# Nanobody design against a Rhodospirillales pyrophosphokinase

The starting design was a 122-residue nanobody, modelled with all three CDR loops against a patch of helix, strand and loop on 2-amino-4-hydroxy-6-hydroxymethyldihydropteridine pyrophosphokinase from Rhodospirillales. All structures and outcomes here were computed, and none was tested experimentally.

Target: MVRVYLALGGNLGDRHLSLETAIDRLQEHVVIDQQSGIYETAPMYVADQPAFLNMVVSGVTDLTPLALLDFLKRLESEIGRVPSVVNGPRQIDLDILFFGDTVLNSERLTLPHPRIAERAFVLVPLCDIAPDLIGPTEPLSISQLLAQVPGRDTVQPCV

Starting design: QVQLQESGGGLVQAGGSLRLSCAASGTSFRIYVMGWYRQAPGKEREFVATIRLSGRTKYADSVKGRFTISRDNAKNTVYLQMNSLKPEDTAVYYCAVSLRILVNLRGEFDYWGQGTQVTVSS

Numbering runs sequentially along each chain, with no antibody scheme. In CDR1, Arg30 and Tyr32 lay against target His16. CDR2 faced the target's acidic Glu20 and Asp24. In CDR3, Ile101 sat among target Leu19, Glu20, Ile23, Ile38 and Met55, Leu102 met target Ile23 and Ile32, and both made backbone hydrogen bonds to target Gln35. Each variant was compared with the baseline, the best design up to that point.

1. R30P in CDR1 left predicted affinity about the same, and the baseline stayed. Proline kept the packing on target His16 but lost the salt bridge to target Asp14. Elsewhere, two hydrogen bonds to target Glu20 disappeared while binder Arg52 gained a salt bridge to it. The Asp14 bridge appeared dispensable.

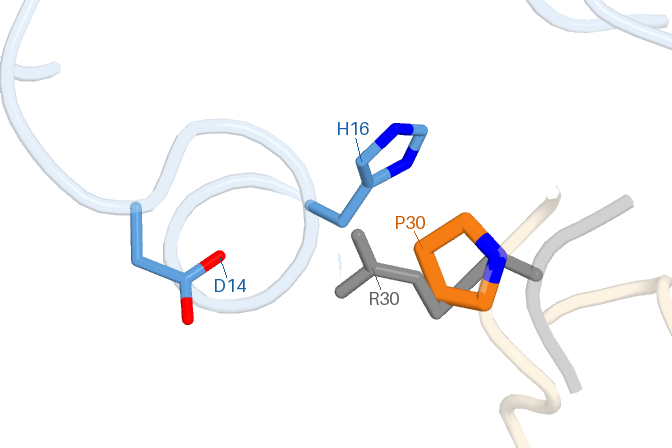
R30P beside target Asp14 and His16, with the old side chain gray, the new one orange and target residues blue. In every panel, a dashed line is a polar contact in that particular model; some don't hold up in repeat predictions, and the text doesn't count them.

2. R30Y+L102I+L105V increased predicted affinity and became the baseline. Tyr30 stayed against target His16 without the salt bridge. Ile102 kept leucine's contacts and added packing on target Gln35, while position 105 in CDR3 had no lasting contact before or after. Binder Ser28 also reached target Val159. This variant alone could not apportion the gain.

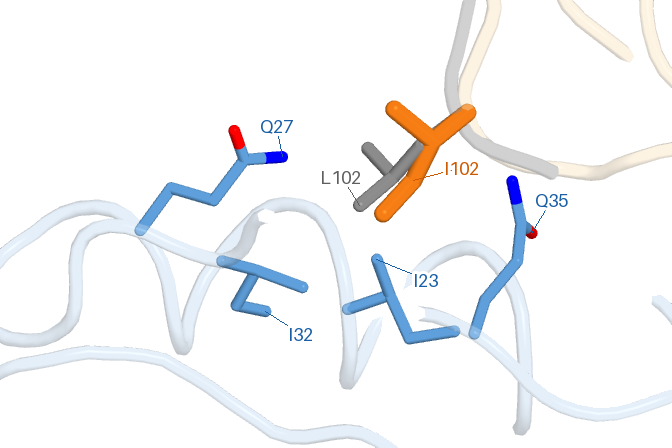
L102I among target Ile23, Gln27, Ile32 and Gln35.

3. With F29D+L53Y+I102V, predicted affinity decreased. The shorter Val102 no longer reached target Ile23, and neighbouring Ile101 lost target Ile38 and Met55. Tyr53 gained a hydrogen bond to target Asp14 but gave up target His16 and Glu20, while position 29 remained peripheral. Thinner hydrophobic packing was a plausible cause.

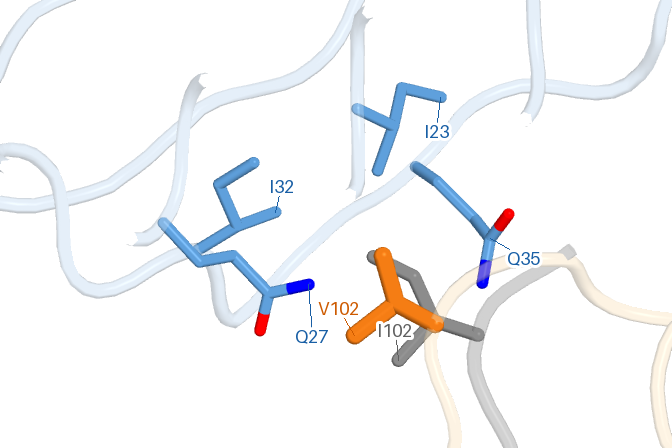
I102V with target Ile23, Gln27, Ile32 and Gln35.

4. L53F+R100Q+I101H decreased predicted affinity sharply. The binder could not be placed reliably, so its new contacts were unknown. Arg100 had only grazed target Gln35, whereas Ile101 had filled a largely hydrophobic site that polar histidine would probably suit poorly. The bulkier Phe53 could also have contributed.

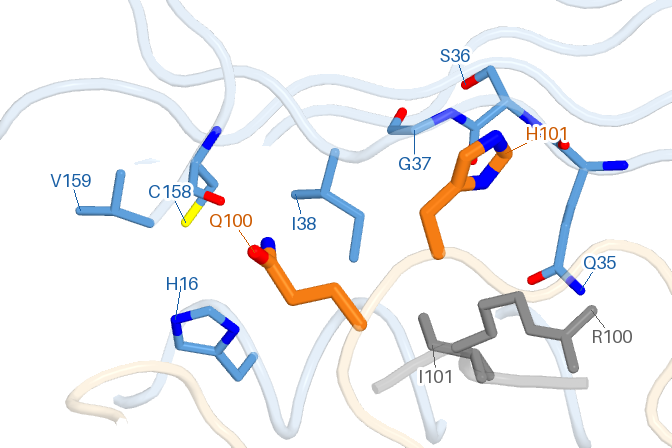
I101H+R100Q laid onto the earlier design's pose, near target His16, Gln35 and Ile38.

5. The single reversion I102L decreased predicted affinity, so Ile102 stayed. Both isomers touched target Ile23, Ile32 and Gln35 and kept the backbone hydrogen bond, so the contacts did not explain the difference. Isoleucine's branching near the backbone may have fitted better against this target strand.

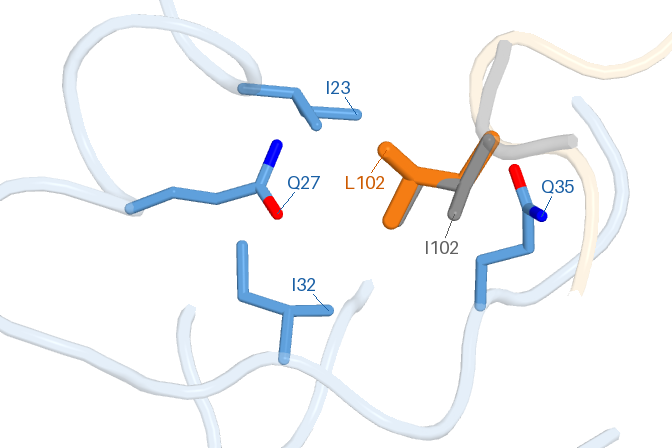
I102L against target Ile23, Ile32 and Gln35.

6. S54L+I101L brought a large decrease in predicted affinity and left no dependable binding pose. Ser54 in CDR2 had made a backbone hydrogen bond to target Glu20, and leucine would put a larger, nonpolar group near that acid. Leu101 kept the hydrophobicity but changed the shape of the most widely connected side chain. Either replacement could have been responsible.

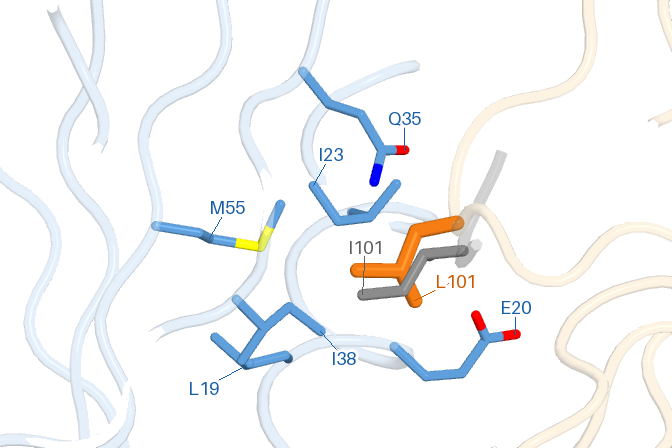
I101L among target Leu19, Ile23, Ile38 and Met55.

7. R52K in CDR2 increased predicted affinity greatly and was carried forward. In the baseline, Arg52 had packed against target Glu20 and formed a salt bridge with it. Lys52 lay against both target Glu20 and Asp24 and bridged to Asp24. Arginine had also paired with Asp24 in the starting design, so the advantage probably lay in how the slimmer lysine fitted along these acids, one helical turn apart.

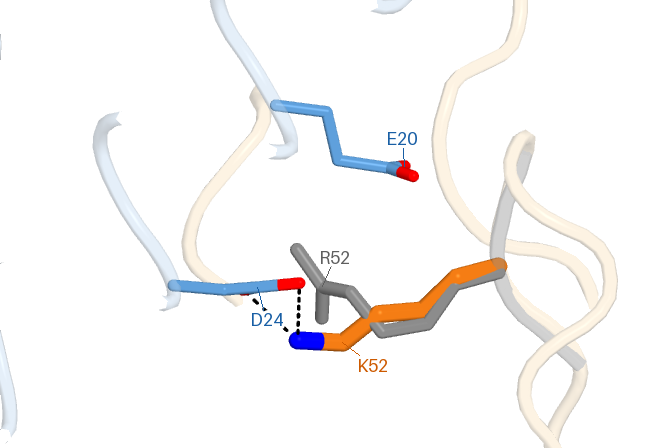
R52K beside target Glu20 and Asp24.

8. For S28Q+L53N+I101L, predicted affinity decreased steeply, and the binder's position became uncertain. Ser28 had touched target Val159, and Leu53 had covered target His16 and Leu17, a role less suited to polar asparagine. This second large loss involving Leu101 cast suspicion on it without isolating it.

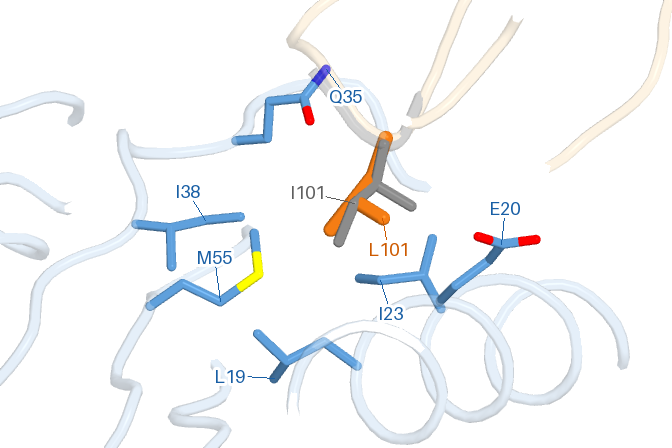
I101L with target Leu19, Glu20, Ile23, Gln35, Ile38 and Met55.

9. S28T+R100Y also decreased predicted affinity by a wide margin. Thr28 in CDR1 kept only a marginal contact with target Val159, while Tyr100 in CDR3 settled against target Gln35, which arginine had merely brushed. These small shifts did not account for so large a loss.

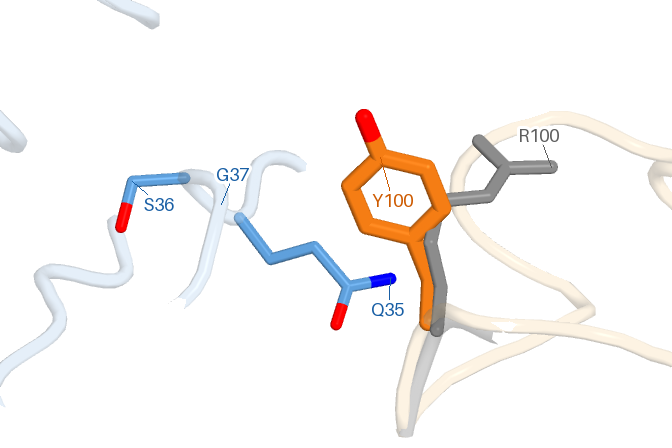
R100Y near target Gln35, Ser36 and Gly37.

10. Y30F+K58E increased predicted affinity, giving a new baseline. Phe30 rested on target His16 as tyrosine had, suggesting that the hydroxyl was unnecessary. Position 58 in CDR2 reversed its charge but had no persistent target contact in either form. The contacts did not reveal which replacement helped.

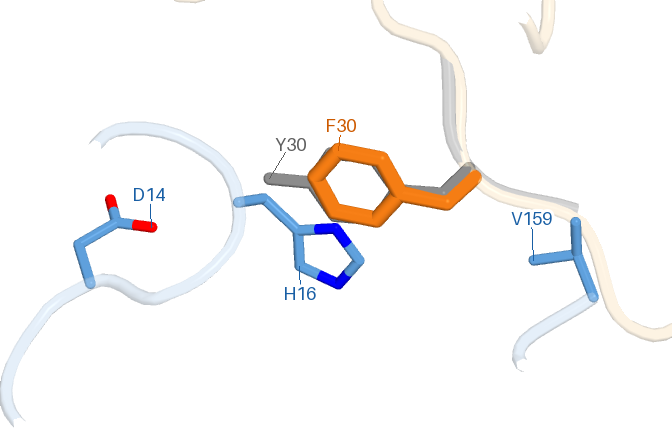
Y30F with target Asp14, His16 and Val159.

11. After F30T+R100Y+I101N, predicted affinity decreased markedly, and no reliable pose emerged. Thr30 removed the ring that had met target His16, and Asn101 placed a polar amide where isoleucine had joined the target's hydrophobic cluster. Both were plausible costs, and Tyr100 had also featured in an earlier large loss.

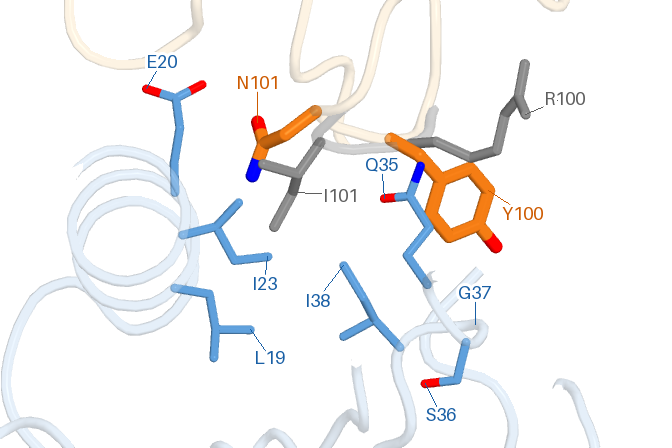
I101N+R100Y laid onto the earlier design's pose, near target Leu19, Ile23, Gln35 and Ile38.

12. Y32G alone caused a large decrease in predicted affinity, with no trustworthy placement of the binder. Tyr32 in CDR1 had hydrogen-bonded to target His16 and packed against both it and target Ile38. Glycine removed that side chain and may have loosened the loop, pointing to Tyr32 as an anchor.

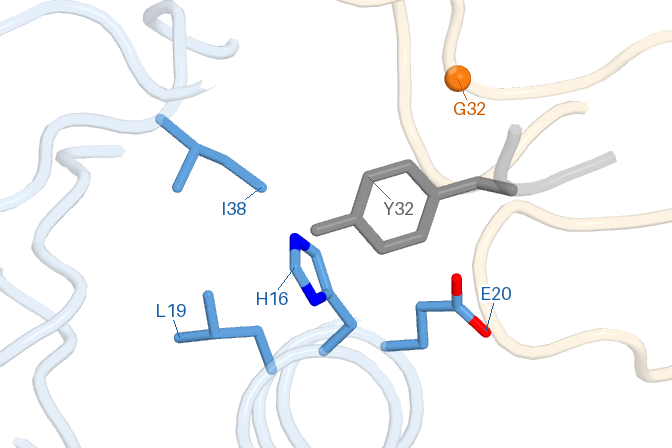
Y32G beside target His16, Leu19, Glu20 and Ile38.

13. L53W+I102H decreased predicted affinity severely, leaving the pose unresolved. Tryptophan may have been too bulky for Leu53's place on target His16 and Leu17. Histidine was probably a poor partner for target Ile23 and Ile32, but the two effects could not be separated.

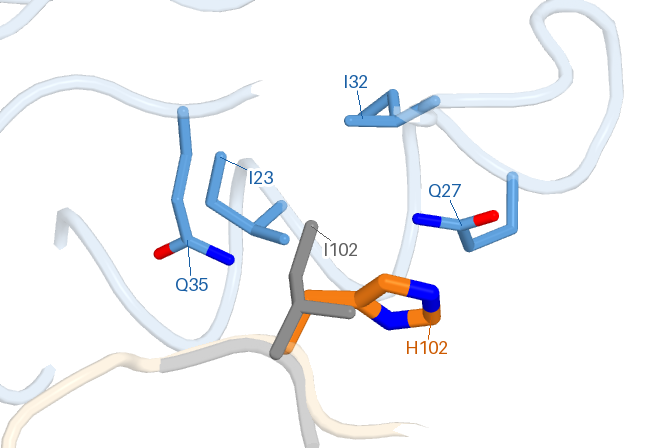
I102H among target Ile23, Gln27, Ile32 and Gln35.

14. With S54L+I102M, predicted affinity again decreased greatly, and the complex could not be modelled with confidence. Ser54 by then made two hydrogen bonds to target Glu20, and leucine had no hydroxyl to offer. Methionine kept position 102 nonpolar but was longer and more flexible. Either might have disturbed the fit.

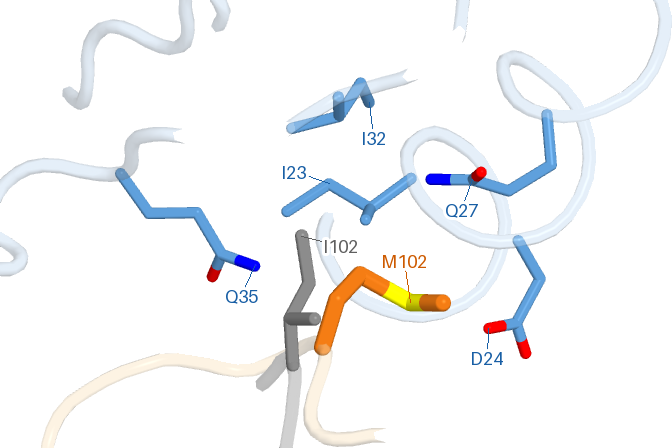
I102M near target Ile23, Asp24, Ile32 and Gln35.

15. F29Y in CDR1 decreased predicted affinity. Both rings only skimmed target Val159, so the local contacts offered no explanation. Binder Arg56 lost its salt bridge to target Asp24, which suggested an indirect effect on how CDR2 sat.

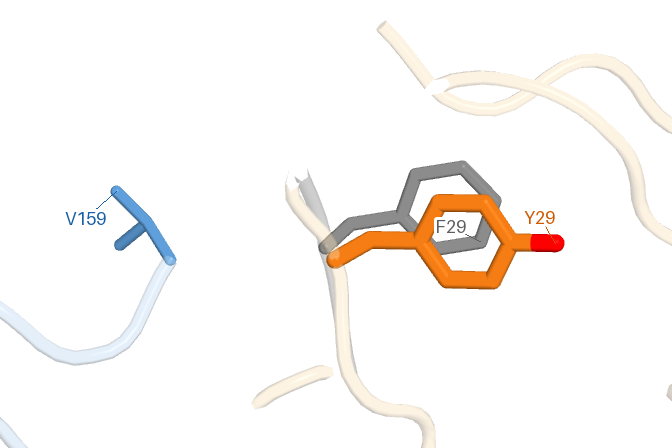
F29Y beside target Val159.

16. F30Y+K52R+I102P produced a large decrease in predicted affinity. Tyr30 still met target His16. Arg52 kept the salt bridge to target Asp24 but lost lysine's packing on both acids. Pro102, which has no backbone NH, lost the hydrogen bond to target Gln35 and nearly all of isoleucine's packing. Positions 52 and 102 probably both contributed.

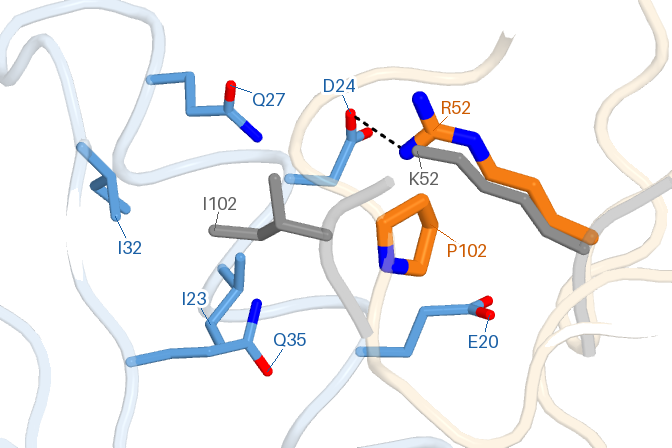
I102P+K52R with target Glu20, Ile23, Asp24, Ile32 and Gln35.

The best design was variant 10, which carried R30F+R52K+K58E+L102I+L105V relative to the start. Its predicted affinity was far higher than the starting design's, and its interface was modelled with confidence.

Final design: QVQLQESGGGLVQAGGSLRLSCAASGTSFFIYVMGWYRQAPGKEREFVATIKLSGRTEYADSVKGRFTISRDNAKNTVYLQMNSLKPEDTAVYYCAVSLRIIVNVRGEFDYWGQGTQVTVSS

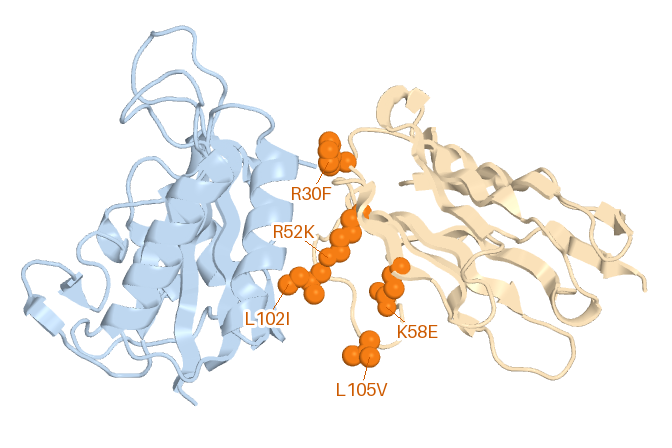
The whole final complex, with the target pale blue, the binder pale orange and side chains that differ from the start as orange spheres.

The predictions favored isoleucine at binder positions 101 and 102, covering the hydrophobic surface around target Ile23 with backbone hydrogen bonds to target Gln35. Only position 102 was tested alone, but every variant that replaced Ile101 fared much worse. Around target His16, they favored Tyr32 and retained Leu53, while position 30 was more tolerant and ended as phenylalanine. Facing target Glu20 and Asp24, they preferred lysine to arginine at 52, accompanied by small, polar Ser54 and positively charged Arg56. They argued directly against Gly32, Tyr29 and Leu102. From combined replacements only, they also disfavored polar or reshaped side chains at 101 and 102, aromatic or polar ones at 53, leucine at 54 and tyrosine at 100.